The target is the hydrogenase isoenzymes formation protein HypC from Bacillota.

Target sequence: MCIAVPGEVIKLFHTEARVKIMGIETIANIQLIDHLKVGEHVLIHAGCAIEKIDKSYYDDLLGIFESMVDGNEKEDG

Starting minibinder sequence: SREELLKIALEESERELDEALEELKGKSKKAYKELKKMKKKLDKQADKAIKMMKKKYGDDPKTEYIVRLMFTDFLVAQIMEAIEALDAQ

All structures and binding outcomes described here are computed predictions, and none has been measured.

The first mutant changes binder leucine 6 to histidine, and relative to the parent (the best design so far, here the starting one) the predicted interaction is neither stronger nor weaker. Leu6, in helix 1, rests against target Ile50. Histidine keeps that contact and also touches and hydrogen bonds to target Glu51. Elsewhere, binder Lys56 and Met70 gain packing while binder Arg2 loses its packing against target Leu32. The changes bring no net benefit, and the swap is not kept.

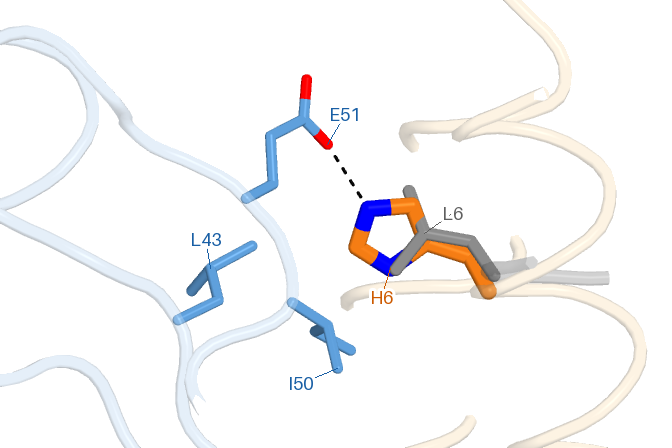
Leucine 6 to histidine, with the old side chain in gray, the new one in orange and target Leu43, Ile50 and Glu51 in blue. These views use one predicted model apiece and draw its polar contacts as dashes; the text follows the consensus of the predictions, so the two can differ.

Glutamine 45 to methionine on the binder leaves predicted binding flat against the parent. Gln45, in helix 2, hydrogen bonds to target Asn72, whereas methionine lies against target Ser67 and Met68. A polar contact is traded for packing, apparently at about equal value, and glutamine stays.

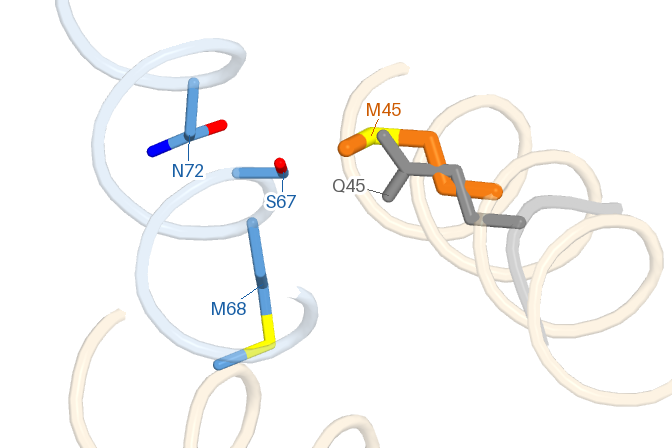
Glutamine 45 to methionine, with target Ser67, Met68 and Asn72.

With binder glutamate 81 changed to tyrosine, modelled binding holds. Neither side chain makes a steady contact with the target from this position in helix 3. The aromatic ring seems to find no surface to cover, and the parent is unchanged.

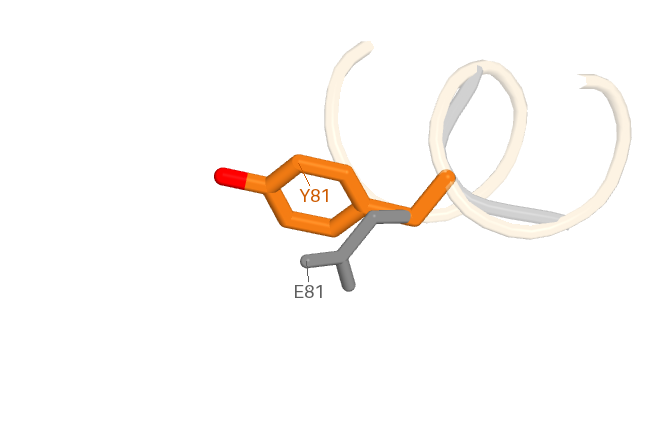
Glutamate 81 to tyrosine, with the old binder laid onto the new pose and no target residue near enough to draw.

Swapping binder alanine 49 to lysine makes the computed interaction no stronger or weaker than the parent's. Both residues sit against target Ile64 from helix 2, lysine presumably using the hydrocarbon part of its side chain. The extra length finds no new partner, and binder Leu42 and Gln45 lose their contacts with target Asn72. Alanine is retained.

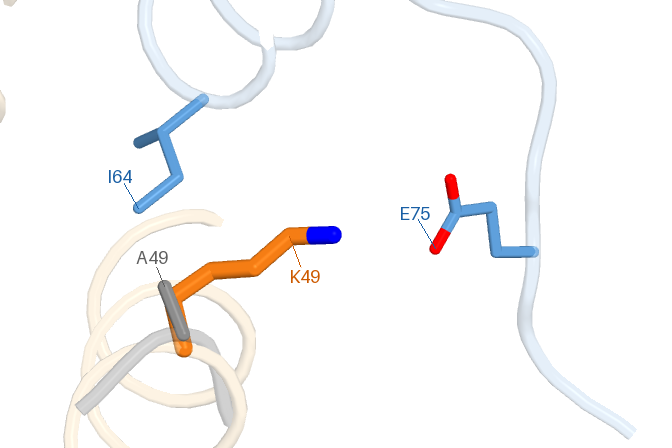
Alanine 49 to lysine, shown with target Ile64 and Glu75.

For lysine 41 to asparagine on the binder, predicted binding is level with the parent. Lys41 reaches from helix 2 to hydrogen bond with the backbone of target Gly71, while the shorter asparagine only grazes target Asn72. Binder Arg2 meanwhile gains a salt bridge to target Glu51. Either the lost bond is worth little or the bridge offsets it, and the swap is set aside.

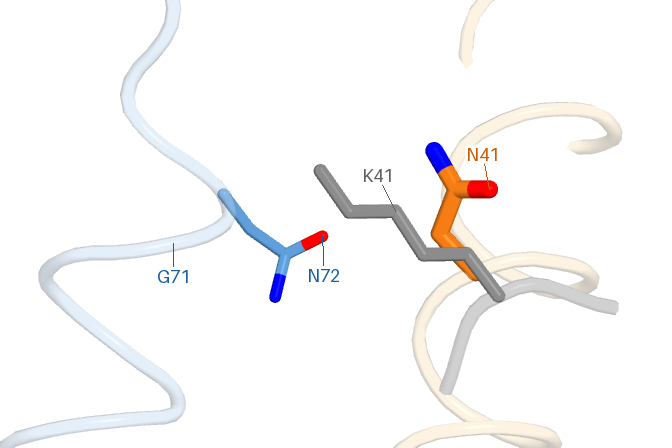
Lysine 41 to asparagine, beside target Gly71 and Asn72.

Binding is expected to hold when binder leucine 42 becomes methionine. Leu42, in helix 2, touches target Asn72, and the longer, more flexible methionine reaches target Met68 as well. The salt bridge from binder Arg2 to target Glu51 appears again. These additions are not enough to displace the parent.

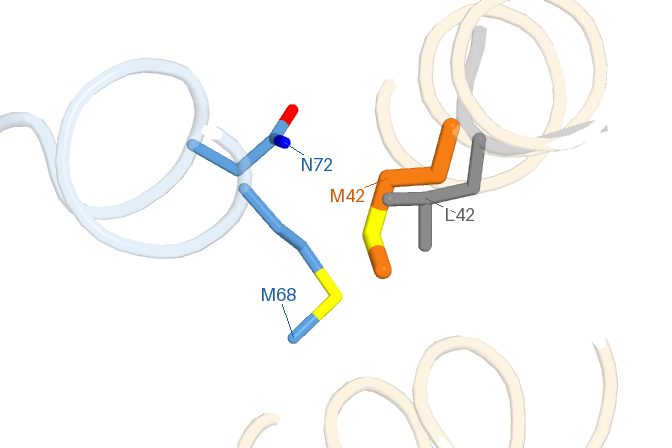
Leucine 42 to methionine, with target Met68 and Asn72.

Relative to the parent, binder leucine 69 to histidine neither strengthens nor weakens the modelled interaction. Leu69, in helix 3, lies against target Ala4 and His45. Histidine instead contacts target Ile3 and hydrogen bonds to the backbone of target Cys2. Among the adjustments around it, binder Leu5 picks up target His45, and binder Met70 leaves target Ala4 and gains target Ile64. One set of contacts appears to stand in for another, and leucine stays.

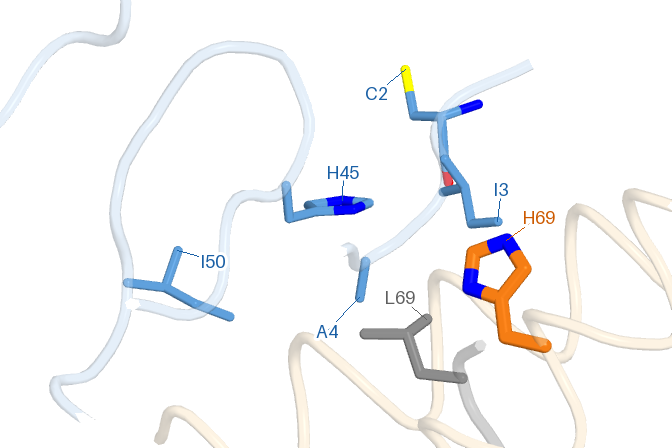
Leucine 69 to histidine, among target Cys2, Ile3, Ala4, His45 and Ile50.

Glutamate 81 to arginine on the binder gives flat predicted binding against the parent. Glutamate has no steady partner on the target, while arginine, with its opposite charge and longer reach, forms a salt bridge to target Glu73. Ion pairs at the edge of an interface compete with water and often yield little, which may be the case here. The swap is not carried forward.

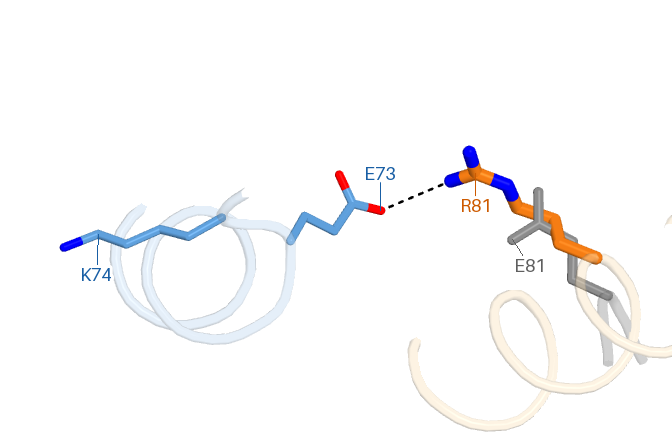
Glutamate 81 to arginine, with target Glu73 and Lys74.

Computed binding holds with binder glutamate 34 changed to histidine. This helix 2 position has no lasting contact with the target before or after the swap. The only gain is the distant salt bridge between binder Arg2 and target Glu51, which turns up with unrelated swaps and so probably reflects small variations in the modelled pose. The parent stands.

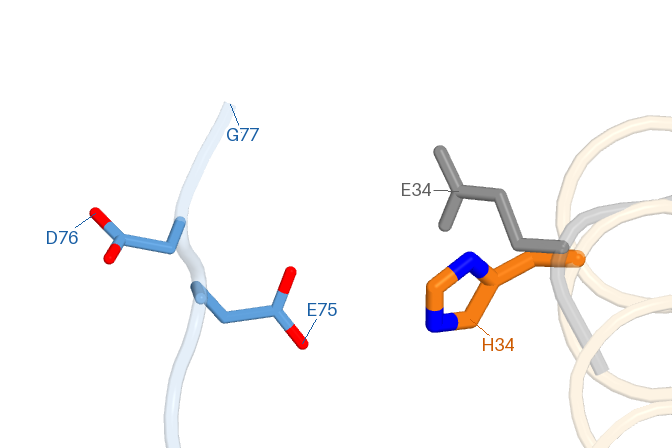
Glutamate 34 to histidine, with target Glu75, Asp76 and Gly77.

Changing binder methionine 70 to leucine leaves the predicted interaction about as strong as the parent's. Met70 extends from helix 3 to target Ala4, Leu61 and Phe65, and the shorter, branched leucine keeps only Ala4. Binder Arg2 trades its packing against target Leu32 for the bridge to target Glu51. The contacts do not clearly explain why losing hydrophobic packing costs so little. Methionine remains.

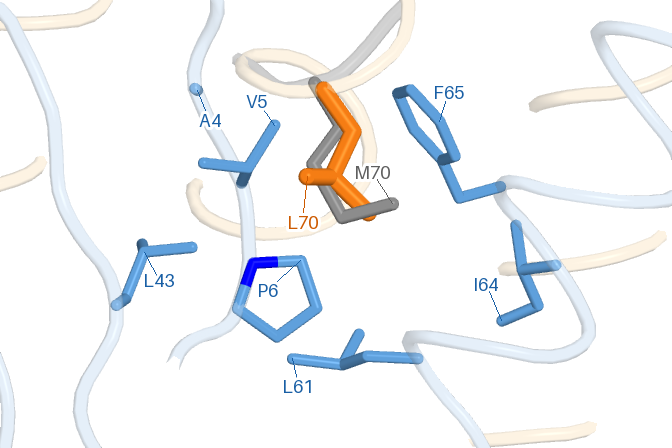
Methionine 70 to leucine, with target residues including Ala4, Leu61, Ile64 and Phe65.

Glutamate 81 to valine on the binder keeps modelled binding level with the parent. The small hydrophobic side chain engages the target no more than glutamate does. Binder Lys56 adds some packing against target Asp60, to no evident effect, and the swap is dropped.

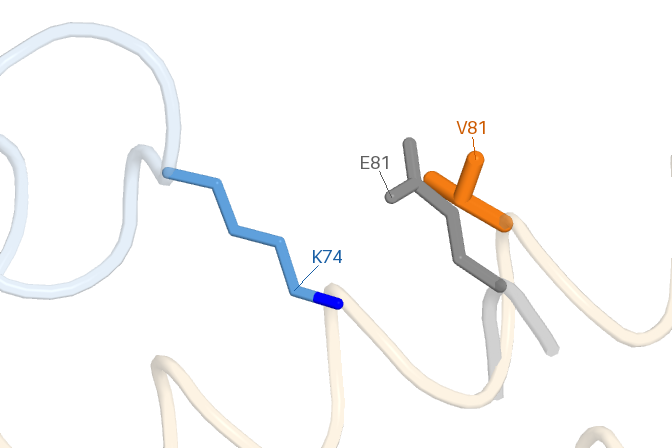
Glutamate 81 to valine, near target Lys74.

Predicted binding also holds with binder glutamate 81 changed to glutamine. The swap removes the charge while keeping roughly the same shape, and again no steady target contact forms. Acidic, aromatic, basic, aliphatic and neutral polar residues all fare alike here, suggesting that the position contributes little. The starting design is still the parent.

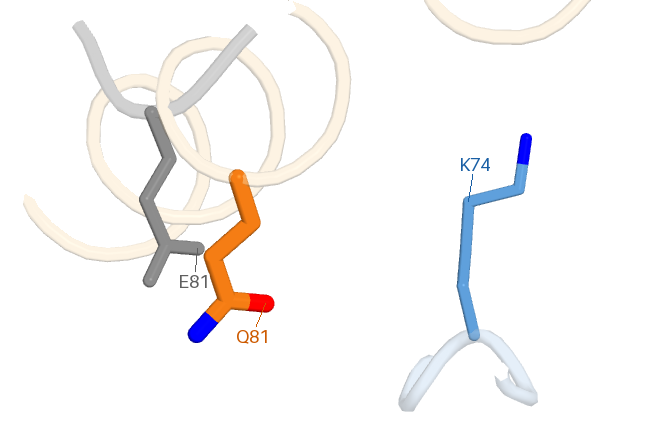
Glutamate 81 to glutamine, near target Lys74.

Relative to the parent, binder alanine 9 to isoleucine makes the predicted interaction stronger. The methyl group of Ala9, in helix 1, only brushes target His45. Isoleucine settles against both His45 and Ile50 on the target's strands, so the likely benefit is that a larger hydrophobic side chain fills space that alanine leaves open. Binder Arg2 also exchanges its packing against target Leu32 for the bridge to target Glu51, but the same exchange accompanies the neutral swap at position 70 and is a less likely cause. This mutant becomes the parent.

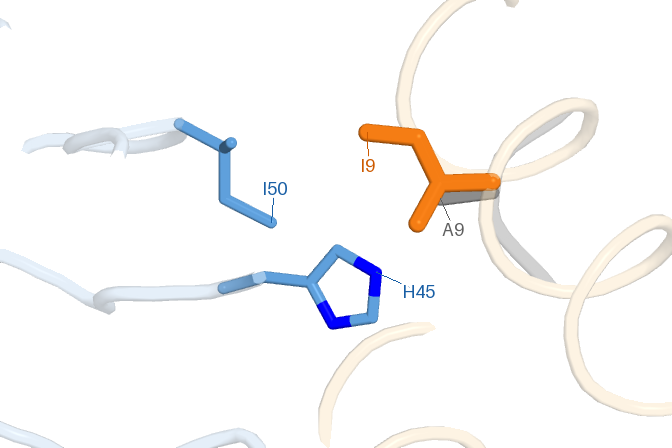
Alanine 9 to isoleucine, with target His45 and Ile50.

Glutamine 45 to methionine, now on the binder carrying Ile9, sends predicted binding down against the parent. In this parent Gln45 only skims target Met68, Gly71 and Asn72. Methionine makes fuller contact with Met68, and binder Arg2 adds packing against target Glu51, so the contacts do not account for the decline. The same swap is neutral in the starting design, a reminder that a result need not transfer between parents. Gln45 stays.

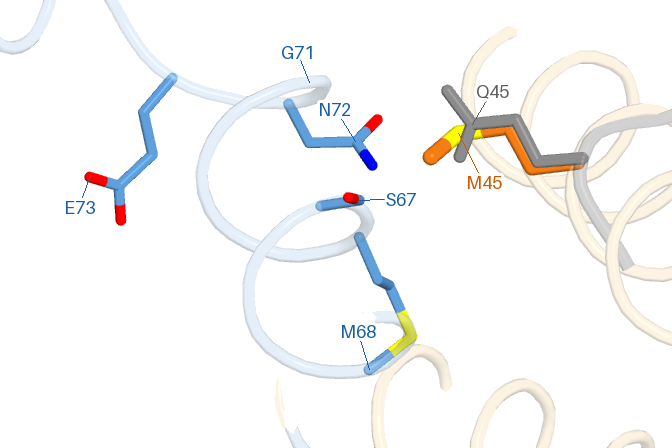
Glutamine 45 to methionine, with target Ser67, Met68, Gly71, Asn72 and Glu73.

With binder lysine 41 changed to arginine, computed binding holds. The hydrogen bond to the backbone of target Gly71 gives way to one with target Asn72, and binder Arg2 again leans on target Glu51. One long, positively charged donor seems to serve as well as the other, and the parent keeps its lysine.

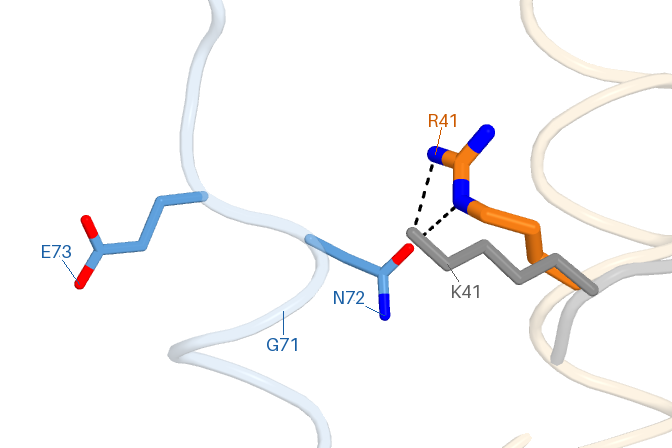
Lysine 41 to arginine, beside target Gly71, Asn72 and Glu73.

Swapping binder isoleucine 66 to methionine strengthens the modelled interaction relative to the parent. Ile66, in helix 3, contacts target Leu43, Tyr57 and Leu61. Methionine keeps Leu43 and Tyr57, gives up Leu61, and reaches the target's strand residues Glu51 and Ile53. Nearby, binder Met70 gains target Pro6 and Leu43, and binder Leu6 gains target Glu51. Isoleucine branches next to the backbone, whereas methionine is unbranched and flexible, which plausibly lets it stretch toward the strands and lets its neighbours settle closer. Met66 joins Ile9 in the new parent.

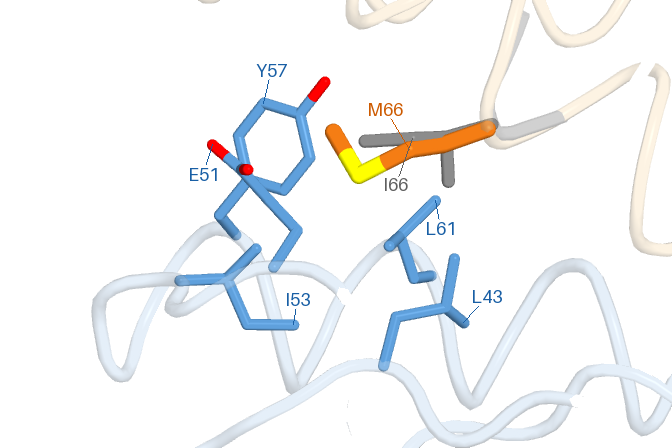
Isoleucine 66 to methionine, among target Leu43, Glu51, Ile53, Tyr57 and Leu61.

Methionine 53 to histidine on the binder takes predicted binding far below the parent's. Met53, in helix 2, lies along a target helix, touching its Tyr57, Asp60, Leu61 and Ile64. Histidine retains only target Tyr57. Binder Met52 also loses target Ile64, and the binder's own Tyr57 loses its hydrogen bonds to target Ser56. A new hydrogen bond from binder Asp60 to target Tyr57 does not make up the difference. A rigid, polar ring probably cannot follow this largely hydrophobic surface as methionine does, and the swap is rejected.

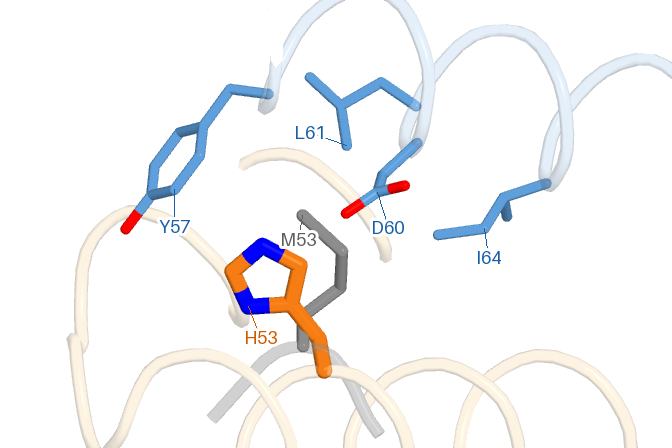
Methionine 53 to histidine, with target Tyr57, Asp60, Leu61 and Ile64.

Modelled binding worsens sharply with binder leucine 69 changed to serine. Leucine covers target Ala4 and His45, while the small, polar serine scarcely reaches Ala4. The loss spreads along helix 3, where binder Met66 lets go of target Ile53 and binder Met70 of target Pro6 and Ile64. Since histidine is tolerated at position 69, albeit in the starting design, lost bulk is a likelier cause than polarity alone. Leucine is kept.

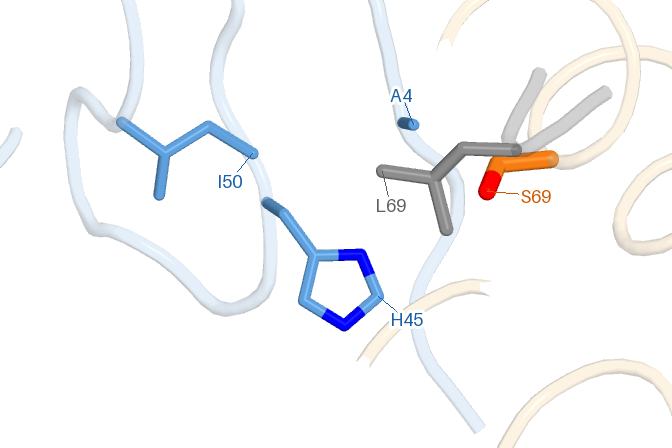
Leucine 69 to serine, with target Ala4, His45 and Ile50.

The best design overall carries alanine 9 to isoleucine and isoleucine 66 to methionine. It is predicted to bind far better than the starting design, and its interface is modelled with confidence.

Final sequence: SREELLKIILEESERELDEALEELKGKSKKAYKELKKMKKKLDKQADKAIKMMKKKYGDDPKTEYMVRLMFTDFLVAQIMEAIEALDAQ

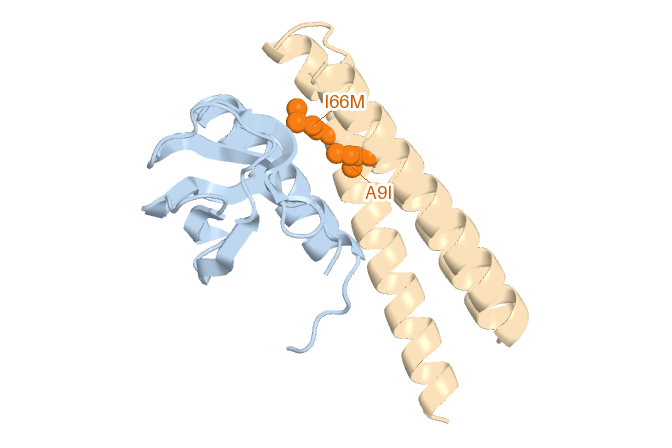
The whole final complex, with the target in pale blue, the binder in pale orange and the side chains that differ from the start as orange spheres.

The predictions favor a binder that covers the target's strands and neighbouring helix with hydrophobic side chains long enough to reach them. Binder position 9 does better with a bulky aliphatic residue, isoleucine, against target His45 and Ile50, and position 66 with a flexible methionine spanning target Leu43, Glu51, Ile53 and Tyr57. Binder position 53 is well served by methionine along the target helix, and position 69 appears to need a side chain of about leucine's size near target Ala4. Binder Met70, Phe71 and Phe74 extend this hydrophobic face over target Ile64, Phe65, Met68 and Val69, although leucine is tolerated at 70 and the phenylalanines are untested.

Polar contacts frame this core in the final model. Binder Arg2 and Lys62 pair with target Glu51, binder Lys56 and Tyr57 engage target Asp60, and binder Asp73 hydrogen bonds to target His45 and the backbone of target Ala4. No mutant changes these binder residues, so their individual worth is unknown.

The swaps tried at binder positions 6, 34, 41, 42, 49 and 81 bring no predicted gain, even when they add a hydrogen bond or salt bridge. The predictions argue against methionine at 45 once Ile9 is present, and most strongly against a polar ring such as histidine at 53 or a small residue such as serine at 69.